Student: What is the target, and where does the binder sit?

Tutor: It is a bacterial NTP pyrophosphohydrolase MazG-like domain-containing protein. The site is mostly helical, with a hydrophobic patch beside a run of acidic residues.

Student: Here is the target sequence: MKEFDRLVEVVNRLRKECPWDREQTHESLKPYMREELNEALEAIDSKDPEKMKDELGDQLLHIIMHAAISNDFTIEDIIKNITDKMVRRHPHVFADGTAKTKEEVLKKWKEIKRSEKGEK

And here is the starting design, a 66-residue minibinder: SGPAERARQERLATLQLIIDFLGFRMRATRRRMERGGATPELQAELAKLQRYLRQAQEEFARVAAQ

Co-folded model of the target and the binder:
Amino acid sequence: MKEFDRLVEVVNRLRKECPWDREQTHESLKPYMREELNEALEAIDSKDPEKMKDELGDQLLHIIMHAAISNDFTIEDIIKNITDKMVRRHPHVFADGTAKTKEEVLKKWKEIKRSEKGEK
Amino acid sequence: SGPAERARQERLATLQLIIDFLGFRMRATRRRMERGGATPELQAELAKLQRYLRQAQEEFARVAAQ
Repeated sequence: MKEFDRLVEVVNRLRKECPWDREQTHESLKPYMREELNEALEAIDSKDPEKMKDELGDQLLHIIMHAAISNDFTIEDIIKNITDKMVRRHPHVFADGTAKTKEEVLKKWKEIKRSEKGEK
Repeated sequence: SGPAERARQERLATLQLIIDFLGFRMRATRRRMERGGATPELQAELAKLQRYLRQAQEEFARVAAQ
């Protein structure tokens, strides 16, 4: 997605060139994340699509900033991690679609959860 | 020359991005003050952002005048 990649580049430029942004850490961003969450919740309550778009963008910005700060993961790692979790836990939607009853879906879900937790 | 002018224009664009982003952060800091009070910590944070903003604006003006 072209606009997403542009935002990542903007954040990387700020992390490199802005002296304030270069000082930020995972911890120092927490109060800003709280404020932006509050603003996003207020935007949802307002039912104003433009306010929602603006505030949801600010949420996305902070996720990308944490990836730029981190030495342990990238934005791609964050996305892959949640994608793999969702796909792995819902094989009936994304794999083959053969589990067609509630019983079959529930059985598969229980098997997957037990495997992740107990098989180590 | 061409490379020097391209570098100058890139620097101006970067400084403008920094200026705009500091403005965004200053607005967020003011909202935090409105929500929870203008504590000494928040006042210090706003002052730091204002200092960086002035520095970036001064640098922008110096580069623009070259």

What holds them together?

Tutor: Every structure and binding effect we discuss is computed, not measured. The binder's first helix lays nonpolar side chains against target L14, W20 and L61, and points arginines at target E35, E39 and E42. Its second helix meets target W20, E23 and Y32. Each variant is compared with the parent, the best design so far.

Student: What does E59D do?

Tutor: The predicted effect is neutral, so the parent stays. Binder position 59, in the second helix, makes no lasting contact with the target as either acid. Binder R25 loses its packing against target M65, at no apparent cost.

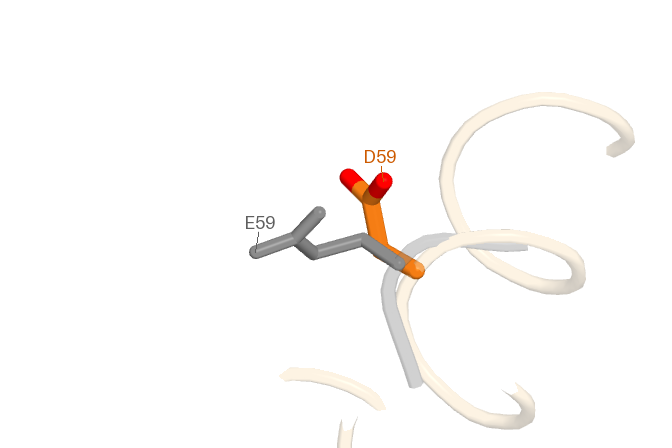
E59D, with no target residue near enough to draw; close-ups show the old side chain in gray, the new in orange and target residues in blue. In every panel, a dashed line is a polar contact in that particular model; the text follows the consensus of the predictions, so the two can differ.

Student: And T29V together with R32M?

Tutor: The pair is expected to enhance affinity, and this variant becomes the parent. Both positions lie in the first helix. Binder T29 hydrogen-bonds to target Y32, whereas the similarly sized valine packs against it. Binder M32 keeps the arginine's packing against target P31 and E35 and adds Y32. Nonpolar cover probably suits that ring, though neither mutation can be credited alone.

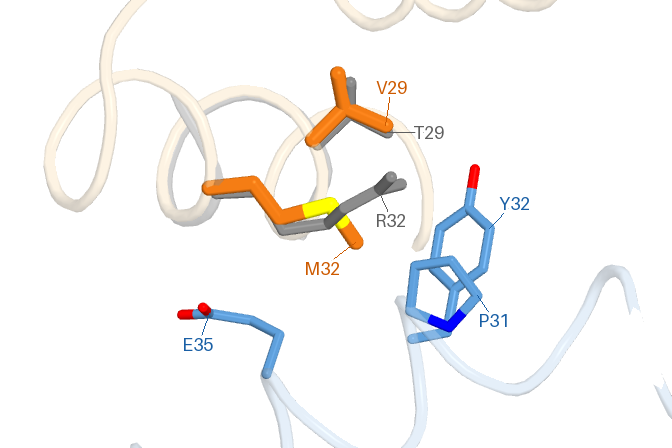
T29V and R32M with target P31, Y32 and E35.

Student: How does I18H fare?

Tutor: It is predicted to destabilize the complex and is dropped. Binder I18, in the first helix, rests against target E17 and C18, but histidine keeps only C18. Binder L22 also loses target C18, and the hydrogen bonds from binder T14 to target R13 and binder E45 to target W20 disappear. A flat, polar ring seems to fit here less well than a branched hydrocarbon.

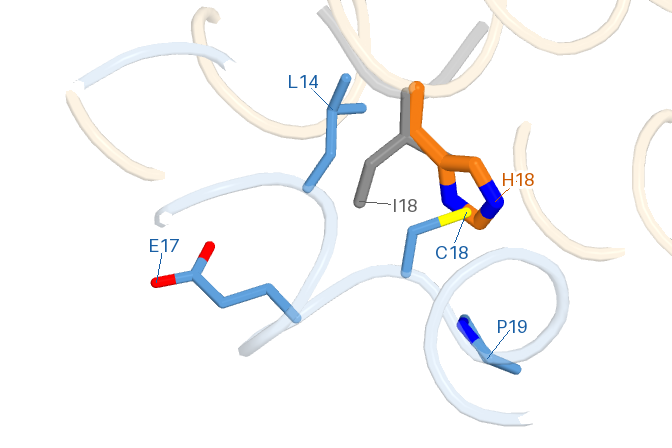
I18H with target L14, E17, C18 and P19.

Student: What about Y52E?

Tutor: Affinity is expected to stay about the same, and the parent is kept. In the second helix, binder Y52 packs against target P19, W20 and E23 and hydrogen-bonds to E23. Glutamate only grazes P19 and W20, and binder E45 loses its hydrogen bond to target W20. The contacts don't explain why these losses are tolerated.

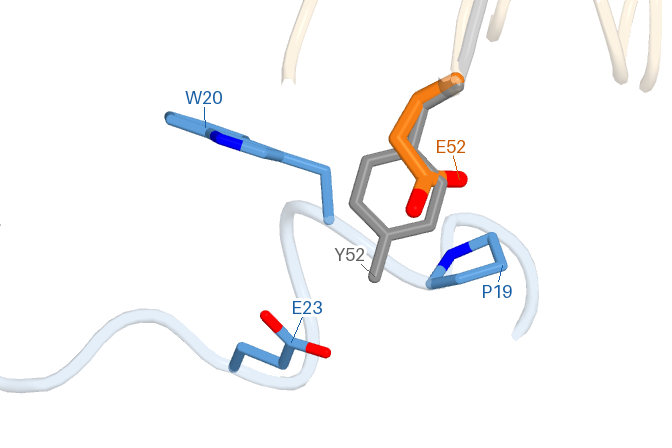
Y52E with target P19, W20 and E23.

Student: Suppose we combine G23R and F24K?

Tutor: The pair is predicted to leave stability essentially unchanged, so neither is adopted. Binder position 23, in the first helix, has no persistent target contact before or after. Its neighbor F24 packs against target E36, D58 and L61, while lysine instead forms a salt bridge with D58. The charge pair may offset the lost packing.

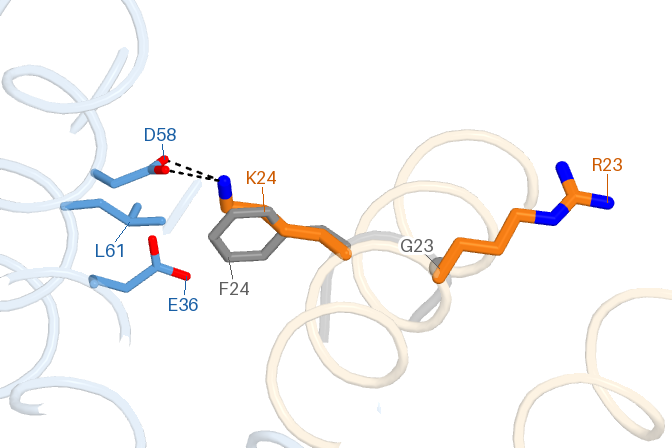
F24K and G23R with target E36, D58 and L61.

Student: What happens with L49N?

Tutor: The predicted effect is negative, and leucine stays. Binder L49, in the second helix, leans on target W20. Asparagine still packs there and even adds a hydrogen bond to it. Burying a polar amide means giving up water, which may cost more than the new bond repays.

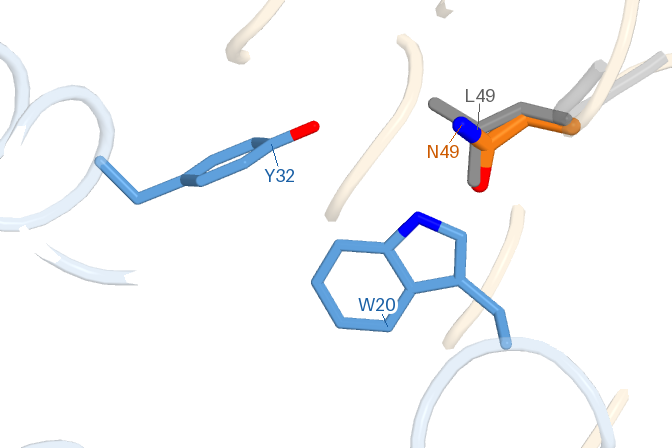
L49N with target W20 and Y32.

Student: And R25M?

Tutor: This mutation is predicted to stabilize the complex, giving a new parent. Binder R25, in the first helix, packs against target W20, Y32 and H62 and hydrogen-bonds to H62. Methionine keeps just the two aromatic partners. Meanwhile binder F21 gains packing against target C18, and binder R31 loses its salt bridge to target E35. Methionine plausibly covers the rings without the cost of burying a charge.

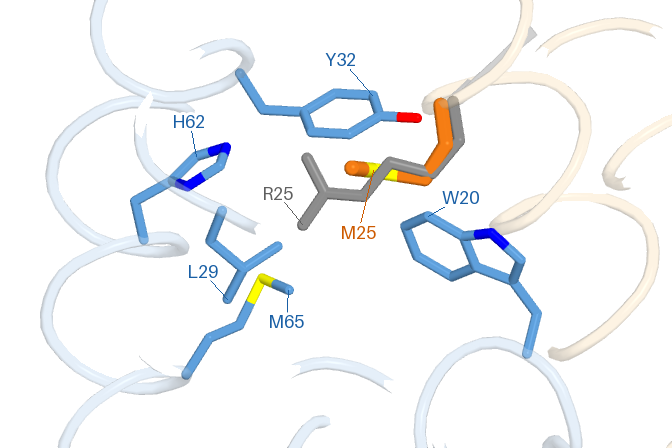
R25M with target W20, L29, Y32, H62 and M65.

Student: What comes of G2S with E10R?

Tutor: No real change in affinity is expected, so the parent stands. Both lie early in the first helix. Binder position 2 stays clear of the target. Binder E10, which forms a salt bridge with target R13 in the starting design, only brushes it in this parent, so arginine has little to lose by making no steady contact.

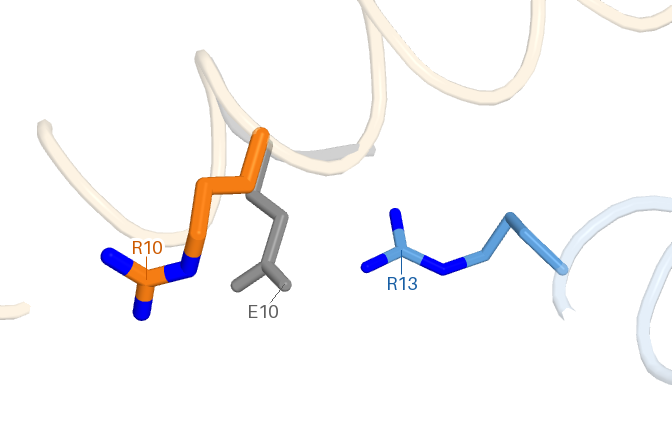
E10R with target R13.

Student: And G23R by itself?

Tutor: Its predicted effect is neutral, and it is not kept. The new arginine finds no stable partner. Binder R27 gains a salt bridge with target E39, without a discernible benefit.

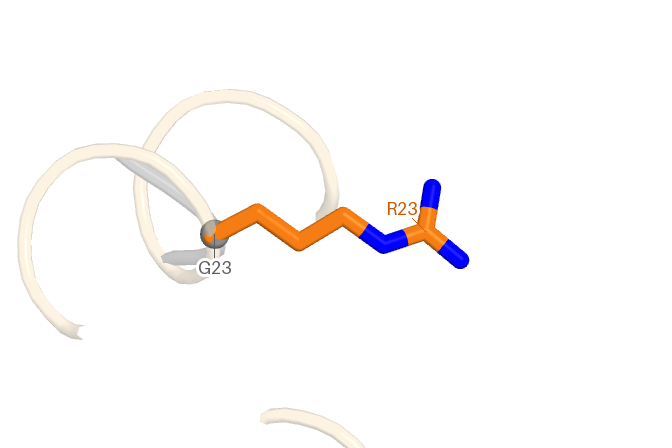
G23R, with no target residue close enough to show.

Student: How about G2S alone?

Tutor: The complex is predicted to be about as stable as the parent's, so glycine remains. Neither residue engages the target from this end of the helix.

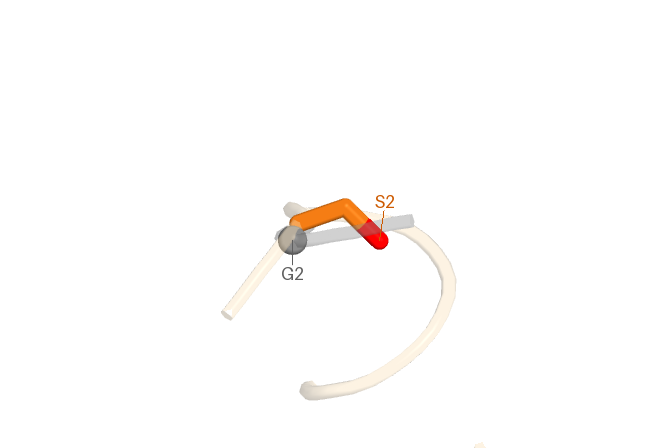
G2S, with no target residue within drawing range.

Student: And E10R alone?

Tutor: Expected affinity holds level, and the parent stays. Only the faint contact with target R13 goes, suggesting that the charge here matters little.

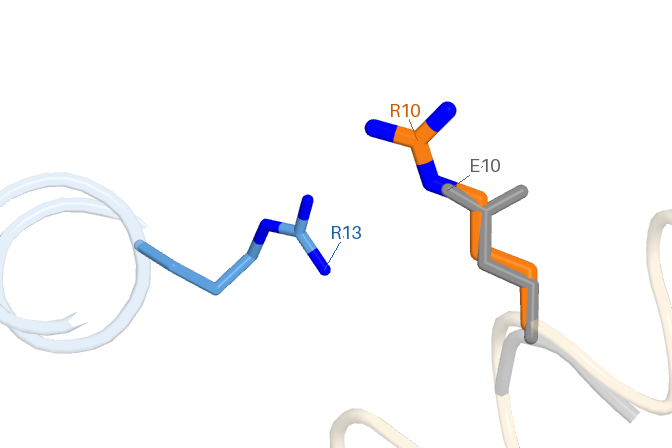
E10R beside target R13.

Student: What if E10R and G23R are paired?

Tutor: Together they have a neutral predicted effect and are set aside. Neither arginine settles against the target, so extra positive charge at these positions seems to offer nothing.

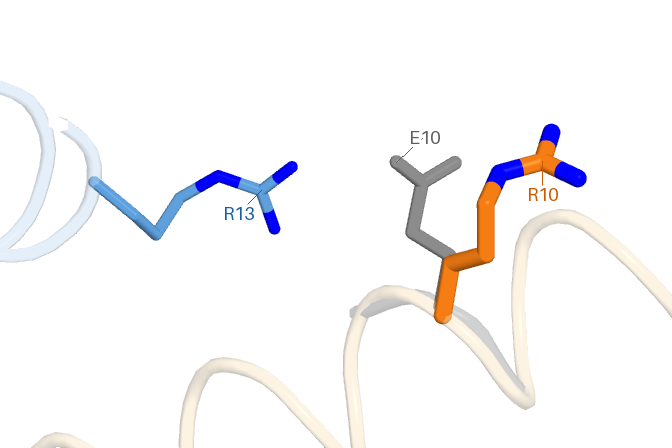
E10R and target R13 in the paired variant.

Student: What does S1N do?

Tutor: It is predicted neither to stabilize nor to destabilize the complex, so serine stays. Binder position 1 is in the terminal loop, where both residues remain off the interface.

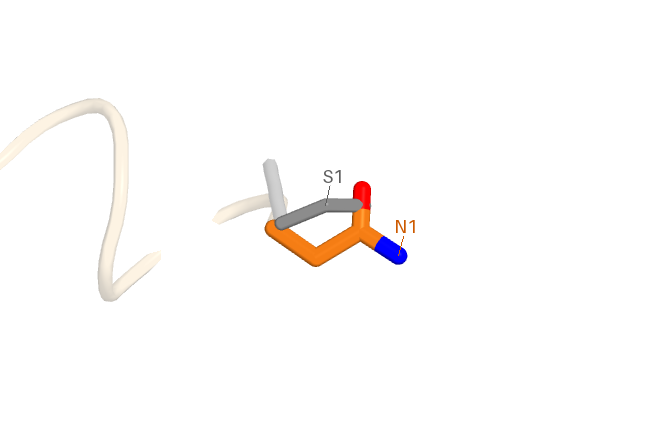
S1N, with no target residue near enough to appear.

Student: And S1N with G2S?

Tutor: Affinity is expected to match the parent's roughly, and neither is carried forward. Both binder positions still lack a lasting target contact.

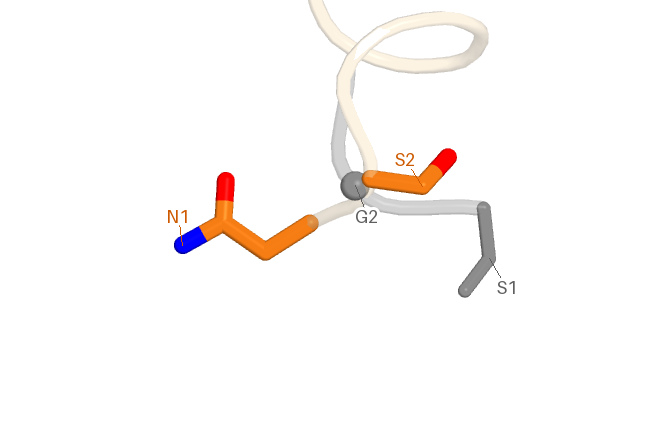
S1N and G2S, with the old binder laid onto the new pose and no target residue close enough to draw.

Student: How does S1N fare with E10R?

Tutor: The predicted effect is neutral, leaving the parent in place. Binder N1 stays away from the target, and binder R10 skims target R13 much as the glutamate does.

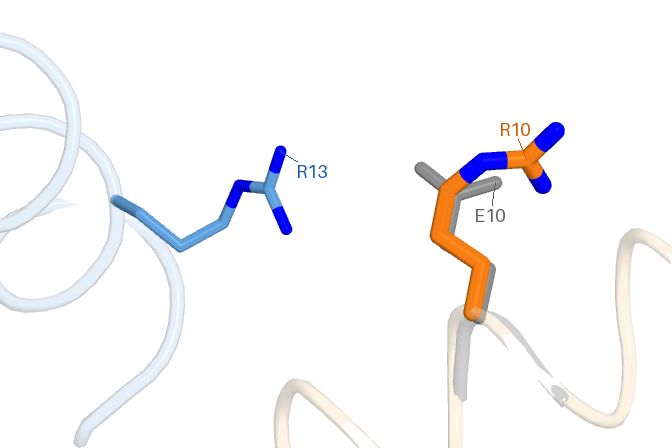
E10R near target R13.

Student: What about E10K with M32F?

Tutor: This variant is expected to reduce affinity sharply and is discarded. Binder K10 loses the marginal contact with target R13. Binder F32 packs against target P31, Y32 and E35, as methionine does. Binder R35 gains packing against target E35, while binder E45 stops packing against target Y32. Since position 10 tolerates arginine, the rigid phenylalanine is the likelier cause, perhaps by crowding Y32. However, it is not tested alone, and the contacts hardly explain so large a drop.

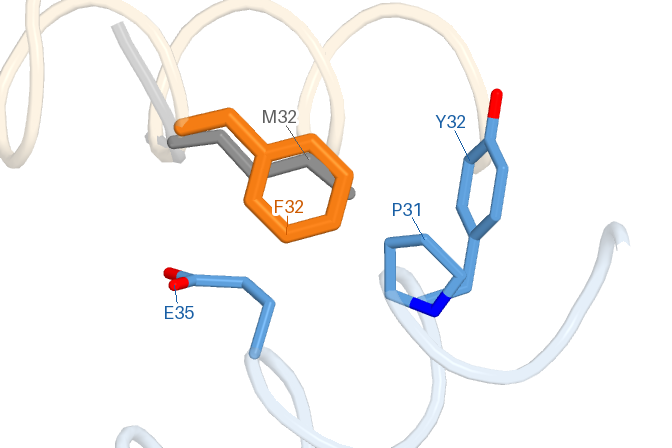
M32F with target P31, Y32 and E35.

Student: Which design is best overall?

Tutor: The one carrying R25M, T29V and R32M. Its modelled interface is confident, and its predicted binding is far better than the starting design's.

Its sequence is: SGPAERARQERLATLQLIIDFLGFMMRAVRRMMERGGATPELQAELAKLQRYLRQAQEEFARVAAQ

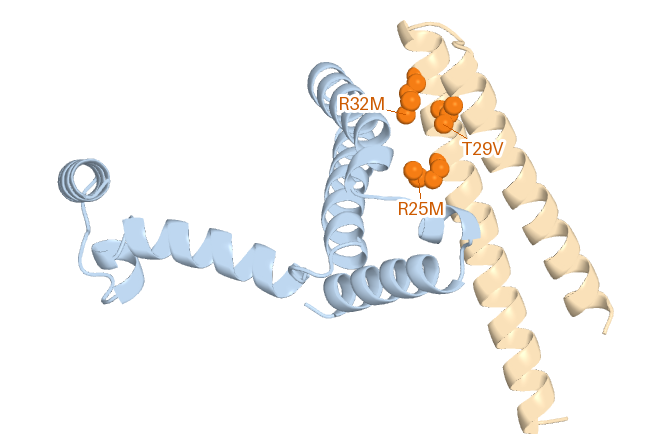
The final complex, with the target in pale blue, the binder in pale orange and side chains that differ from the start as orange spheres.

Student: So what does this target want from a binder?

Tutor: The predictions favor nonpolar cover for target W20 and Y32: flexible methionine at binder position 25, leucine at 49, and valine at 29 paired with methionine at 32. They also favor isoleucine at 18, against target E17 and C18.

Binder L17, F21 and L22 extend the hydrophobic face. Around it, binder R31 and R35 pair with target E35, E39 and E42, binder K48 pairs with target E23, and binder T14 and E45 supply hydrogen bonds. None of these is varied, so their individual worth is unknown.

Binder positions 1, 2, 10, 23 and 59 tolerate the changes tried, as do 24 and 52 despite their contacts. The predictions argue against histidine at 18, asparagine at 49, arginine at 25 and, tentatively, phenylalanine at 32. Around the target's aromatic rings, they favor a well-fitting nonpolar side chain over an extra hydrogen bond.